Mutations in a minibinder against a ribosomal RNA adenine dimethylase

The starting design is a 66-residue minibinder that lays a β-sheet and a helix against a ribosomal RNA adenine dimethylase from Gammaproteobacteria. Every structure and binding outcome described here is computed, not measured.

Target sequence: MNAKFKFNDSLNLIKSFKTSGTITPSSKSLIKTLLAPIDFKSASCIIELGPGTGCVTRSLLERMSADCVLICFEVNEDFIEQLTALQDSRLRVVNACASSIRTILDELSIEDVDHIVSSLPLALIEDQVVKNILESVRSNLCEGGRFLQYQYSLNNYAELKPIFKAVKLDFTFRNMPPAFVYECIK

Starting design: MKKIYESKFFYLEVFEEDGYFVLKTRKIGEKEFFIQKQDVKKIDEEELEDVLERGLQEEIEFVLEN

The predicted pose of the binder on its target:
Amino acid sequence: MNAKFKFNDSLNLIKSFKTSGTITPSSKSLIKTLLAPIDFKSASCIIELGPGTGCVTRSLLERMSADCVLICFEVNEDFIEQLTALQDSRLRVVNACASSIRTILDELSIEDVDHIVSSLPLALIEDQVVKNILESVRSNLCEGGRFLQYQYSLNNYAELKPIFKAVKLDFTFRNMPPAFVYECIK
Amino acid sequence: MKKIYESKFFYLEVFEEDGYFVLKTRKIGEKEFFIQKQDVKKIDEEELEDVLERGLQEEIEFVLEN
Repeated sequence: MNAKFKFNDSLNLIKSFKTSGTITPSSKSLIKTLLAPIDFKSASCIIELGPGTGCVTRSLLERMSADCVLICFEVNEDFIEQLTALQDSRLRVVNACASSIRTILDELSIEDVDHIVSSLPLALIEDQVVKNILESVRSNLCEGGRFLQYQYSLNNYAELKPIFKAVKLDFTFRNMPPAFVYECIK
Repeated sequence: MKKIYESKFFYLEVFEEDGYFVLKTRKIGEKEFFIQKQDVKKIDEEELEDVLERGLQEEIEFVLEN
């Protein structure tokens, strides 16, 4: 039997996969492409899945309005400490897996979110866990909300297409290795 | 499929081999290629070509702006 990773084992692999990142021109270009669909003037609530050391997190905070809330889902305690050290009142760091979005939003009295940004290595995560994450993502986005994902493979492209109204693919040469950026529209 | 995408800074060669689209990417001036293989069942050829062509155009625009 093929439980490649149990539910918690998949999350532990995500924890160990993330390393300390250095932002380079290629990383800045990737982040620019990833976040391009977000209208920061109108966004009220954004979720980030798997922020790691916070390269994308910092860019979101720089561009978000004072009234926008950013909720980061991270399970690695070292990364949680680094994110909390940013000391931004708009930032809420939650020690929970990405499949728990509804529970956290209910606790915060938030009905749905404008955008969900993800660095999760979905191709390395067990298939059923990915399905649970994607259902959680889709159900908690507002209409017209976007799921923004980057990764180095197309393994999840066919899976994403029937879940969302539209999925746009982009490819970034300036990231090494080059990355695919998925814009999934509810 | 066999195509080459090149800008001032990057070289990409894409071809089909053994059920995969093989993407070979290198920075101009460097020797090392990064190899990425993408299953042909995950995206069709025309769609991949469109994605790569738009990526090249975006790279050109990014350089001009920065």

The binder's Tyr5, Phe10, Leu12, Leu23, Val51, Leu52 and Leu56 gather around the target's Phe171 and Phe173. Binder Gln36 and Gln38 hydrogen-bond to the target backbone, and the loop residues Lys42 and Ile43 sit against target Leu154. Along the binder's helix, Glu59 and Phe62 reach target Arg174. Each step mutates the incumbent, the best design so far.

Step 1, Glu65Gln, leaves predicted affinity essentially unchanged. The glutamate, late in the binder's helix, only grazes target Lys32, and the glutamine has no stable partner. The charge seems to matter little here, and the starting design remains the incumbent.

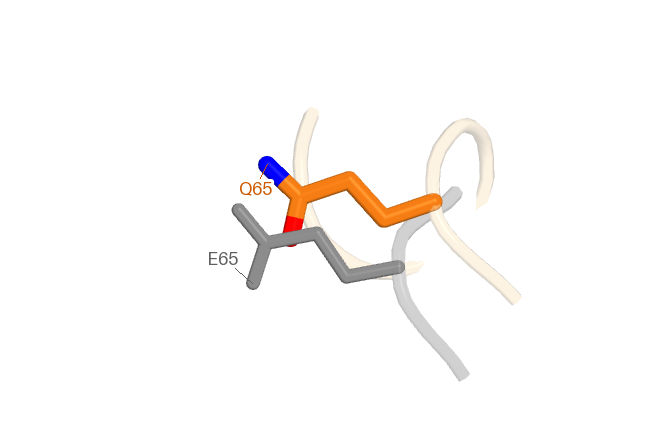
Glu65Gln, with the old binder overlaid on the new pose and no target residue near enough to draw; in close-ups the old side chain is gray, the new one orange and target residues blue. Throughout, dashed lines are the polar contacts of just the one model drawn; a bond that most other predictions lack is treated as absent in the text.

In step 2, Asn66Trp is predicted to be tolerated, without gain. The terminal asparagine brushes target Lys32, whereas the larger tryptophan finds no lasting contact. Elsewhere, binder Lys42 loses its hydrogen bond to the backbone of target Asn155. The mutation is not kept.

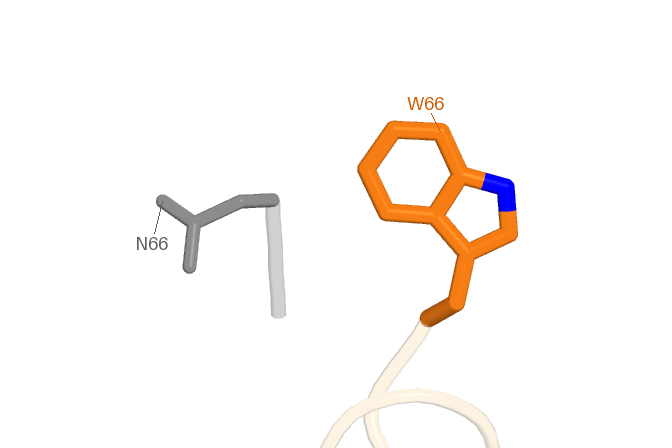
Asn66Trp, with the old binder overlaid on the new pose and no target residue close enough to draw.

Step 3 combines Phe62Ile and Asn66Leu, and predicted affinity holds level. The phenylalanine rests against target Lys32 and Arg174, while the isoleucine only skims Ser29. Leu66 makes no persistent contact, and the Lys42 hydrogen bond again disappears. Neither mutation is retained.

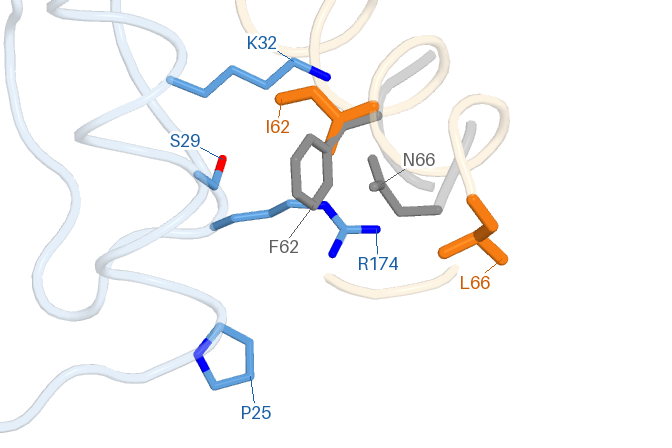
Phe62Ile and Asn66Leu with target Pro25, Ser29, Lys32 and Arg174.

Phe62Leu alone, in step 4, is predicted to bind about as well as the incumbent. Leucine gives up the ring's packing and makes only glancing contact with target Ser29 and Arg174. This suggests that Phe62 contributes little, although it stays in place.

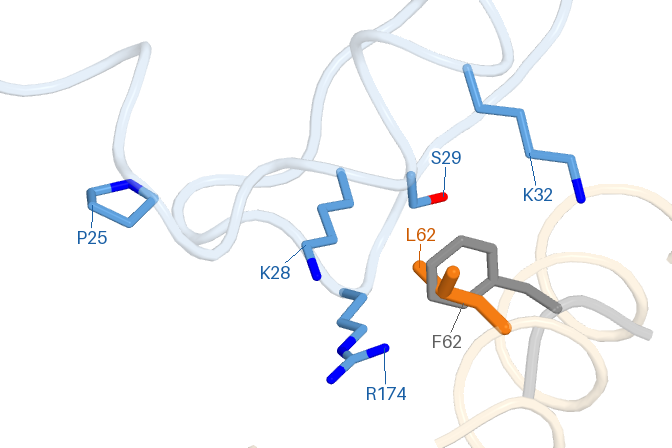
Phe62Leu with target Pro25, Lys28, Ser29, Lys32 and Arg174.

Step 5 pairs Gln36Lys with Glu59Asp, with no clear change in predicted affinity. On the binder's fourth strand, lysine trades hydrogen bonds to the backbone of target Tyr152 and Pro178 for packing against Ser153. Asp59 replaces a backbone hydrogen bond to target Arg174 with a salt bridge and also touches Phe173. Losses and gains may cancel, and the pair is set aside.

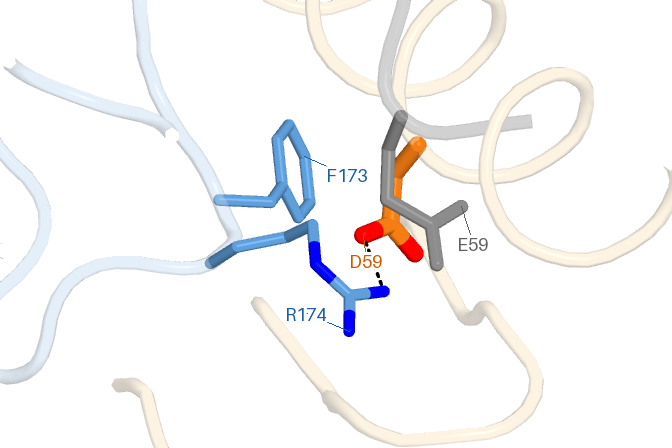
Glu59Asp with target Phe173 and Arg174.

With Lys42Gln in step 6, predicted affinity increases. Like the lysine, the glutamine lies against target Leu154 and Asn155 and hydrogen-bonds to the Asn155 backbone, but it also bonds to the backbone of Tyr157 and Ala158. An amide can both donate and accept hydrogen bonds, which probably suits this start of a target helix better than a lysine amine, which only donates. This design becomes the incumbent.

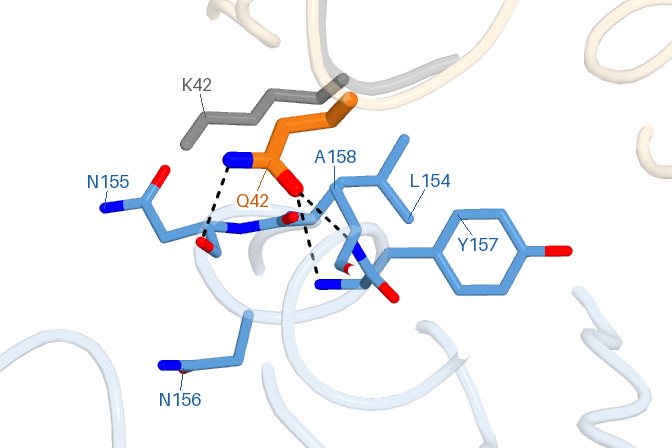
Lys42Gln with target Leu154, Asn155, Asn156, Tyr157 and Ala158.

Tyr5Phe, step 7, is predicted to be neutral. Without the hydroxyl, this first-strand residue's contact with target Phe173 becomes marginal, apparently at little cost. Tyr5 stays.

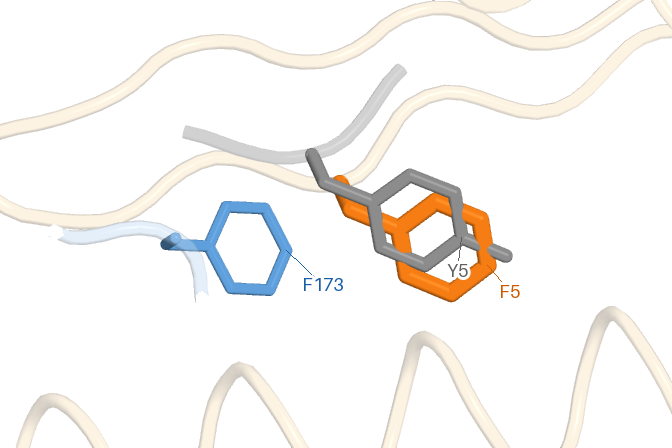
Tyr5Phe with target Phe173.

Step 8 introduces Leu52Trp, and predicted affinity decreases. The leucine, on the binder's helix, nestles against target Phe171, but the tryptophan meets Phe173 instead. Binder Glu58 no longer sits near the like-charged target Asp170, yet any relief is insufficient. The indole may be too bulky to fill leucine's place, and Leu52 is retained.

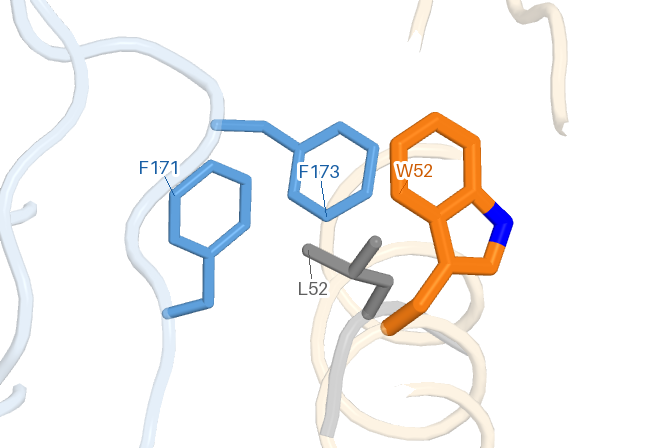
Leu52Trp with target Phe171 and Phe173.

In step 9, Ile43Pro is predicted to be severely damaging. Proline preserves the isoleucine's contacts with target Leu154 and Tyr157 and adds Leu169, but its neighbours shift. Binder Gln38 loses its packing against target Ser153 and Phe180, and Gln42 moves its packing from Leu154 to Tyr157 and Ala158. Proline's constrained backbone plausibly reshapes the loop, and the mutation is dropped.

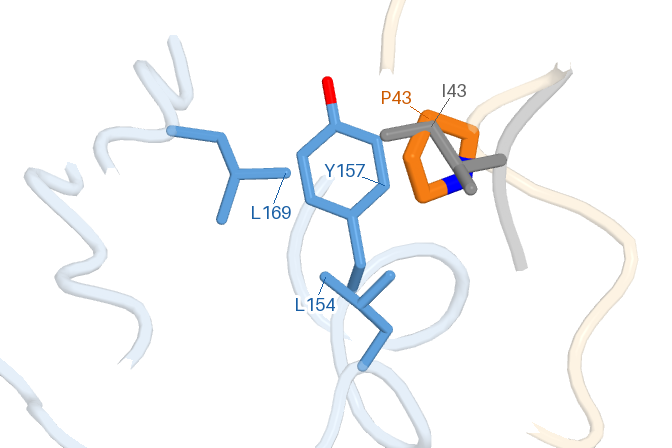
Ile43Pro with target Leu154, Tyr157 and Leu169.

Step 10, Phe10Tyr, is predicted to be advantageous. In the incumbent, this second-strand phenylalanine contacts only target Phe173, whereas tyrosine also reaches Arg174 and Met176, as Phe10 did in the starting model. The hydroxyl may help seat the ring where a hydrophobic patch meets a charged residue, although no hydrogen bond is evident. Tyr10 joins Gln42 in the incumbent.

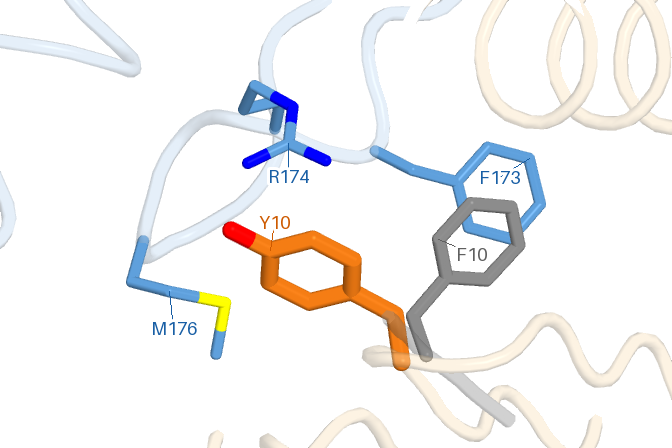
Phe10Tyr with target Phe173, Arg174 and Met176.

The Ile43Phe variant of step 11 is predicted to bind far worse. Both side chains touch target Leu154 and Tyr157, so the contacts do not explain the drop. Taken with the proline result, it suggests that the loop depends on isoleucine's particular shape, beyond its hydrophobicity. Ile43 remains.

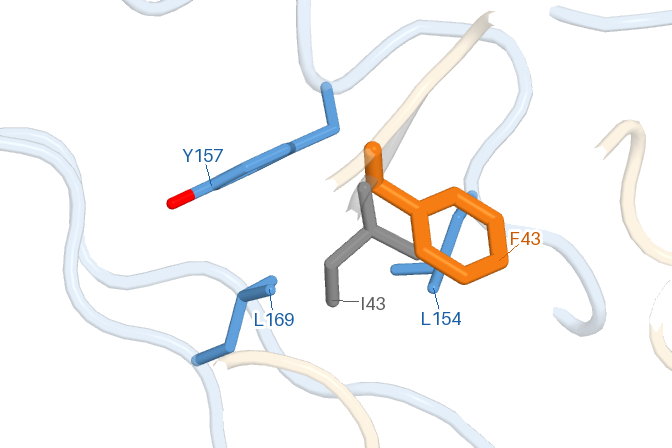
Ile43Phe with target Leu154, Tyr157 and Leu169.

Step 12 applies Glu59Asp alone, and predicted affinity decreases. By now Glu59 forms its own salt bridge with target Arg174 and leans on Phe173. The shorter aspartate keeps the bridge but loses Phe173, while binder Glu58 gains a backbone hydrogen bond to Arg174. The lost packing may explain the difference from step 5, where aspartate did touch Phe173, though the surrounding sequence also differed. Glutamate is kept.

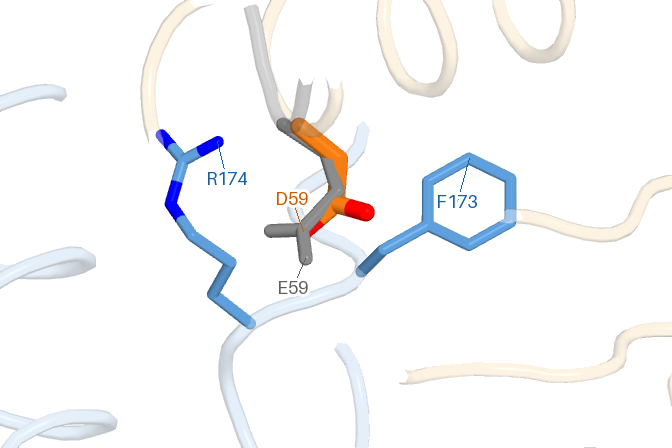
Glu59Asp with target Phe173 and Arg174.

Leu23Lys and Lys27Val together, in step 13, are predicted to be strongly damaging. These third-strand residues previously contacted target Phe171 and Met176, respectively, but the mutant cannot be placed reliably on the target, so its contacts are unknown. A charge in the hydrophobic cluster at position 23 is a plausible cause, but neither mutation is tested alone. Both are discarded.

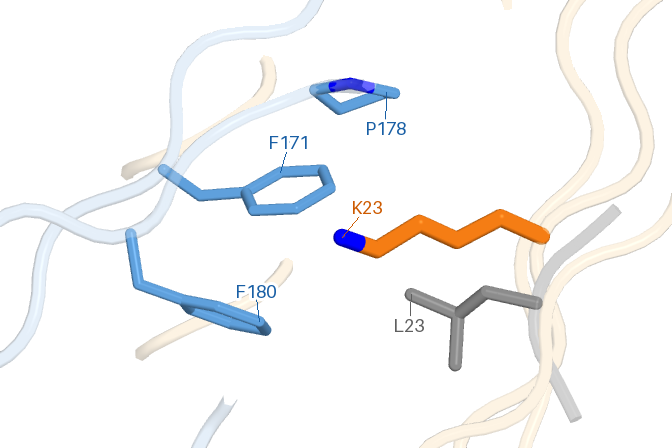
Leu23Lys with target Phe171, Pro178 and Phe180.

Step 14 makes Phe9Trp, which is predicted to bind worse. Either ring in this binder loop only brushes target Arg174. Binder Phe62 gains contacts with target Lys28 and Lys32, and Val63 with Arg174, leaving the decline unexplained. The incumbent stands.

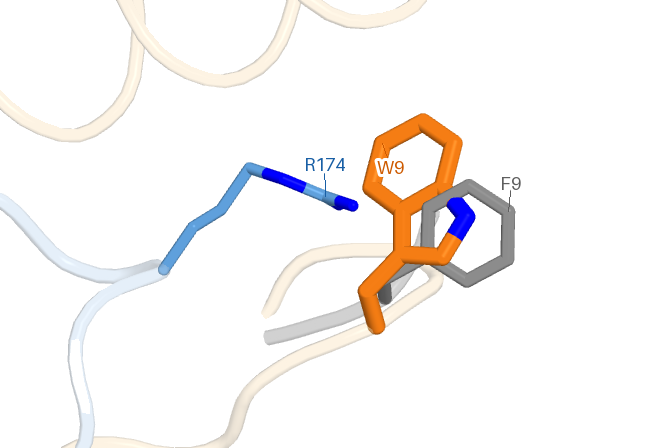
Phe9Trp with target Arg174.

In step 15, Phe9Glu is combined with Phe62Trp, and predicted affinity increases. Glu9 forms a salt bridge with target Arg174, which the phenylalanine scarcely reached. Phe62 in the incumbent contacts only Arg174, whereas Trp62 also spans Lys28, Ser29 and Lys32; a broad indole is well suited to lying along long basic side chains. Binder Tyr10 loses its contact with target Met176. The gain cannot be assigned to either mutation alone, and both are kept.

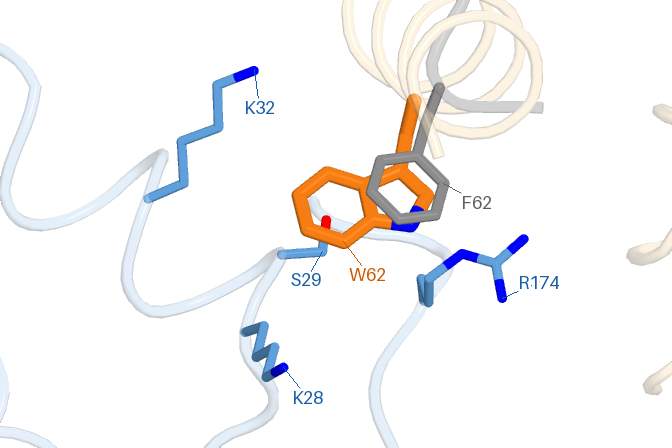
Phe62Trp with target Lys28, Ser29, Lys32 and Arg174.

The best design overall carries Phe9Glu, Phe10Tyr, Lys42Gln and Phe62Trp. It is predicted to bind far better than the starting design, with a confidently modelled interface.

Final design: MKKIYESKEYYLEVFEEDGYFVLKTRKIGEKEFFIQKQDVKQIDEEELEDVLERGLQEEIEWVLEN

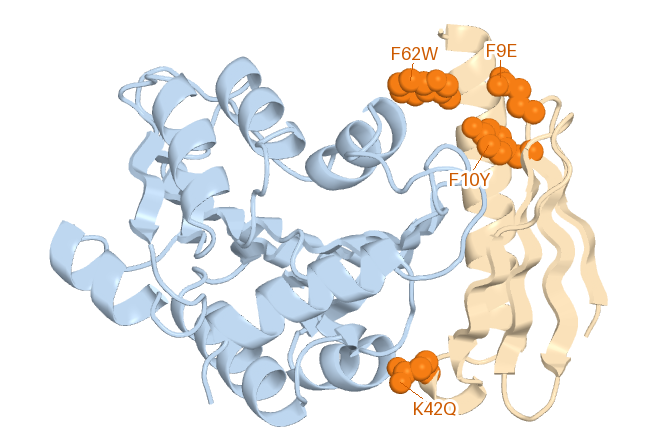
The whole final complex, with the target pale blue, the binder pale orange and side chains that differ from the start as orange spheres.

For this target, the predictions favor a hydrophobic cluster over Phe171 and Phe173, including leucine at binder positions 23 and 52 and tyrosine at 10. Along the target's Tyr152 to Ala158 stretch, they favor glutamine at binder position 42 to bond with the backbone, supported by Gln38 and a closely fitted Ile43. Around target Arg174 and Lys32, they favor glutamate at binder position 59 and the combination of Glu9 and Trp62. The substitutions tried at binder positions 5, 65 and 66 make little difference. The predictions argue against proline or phenylalanine at 43, tryptophan at 9 or 52, aspartate alone at 59, and the pairing of Lys23 with Val27.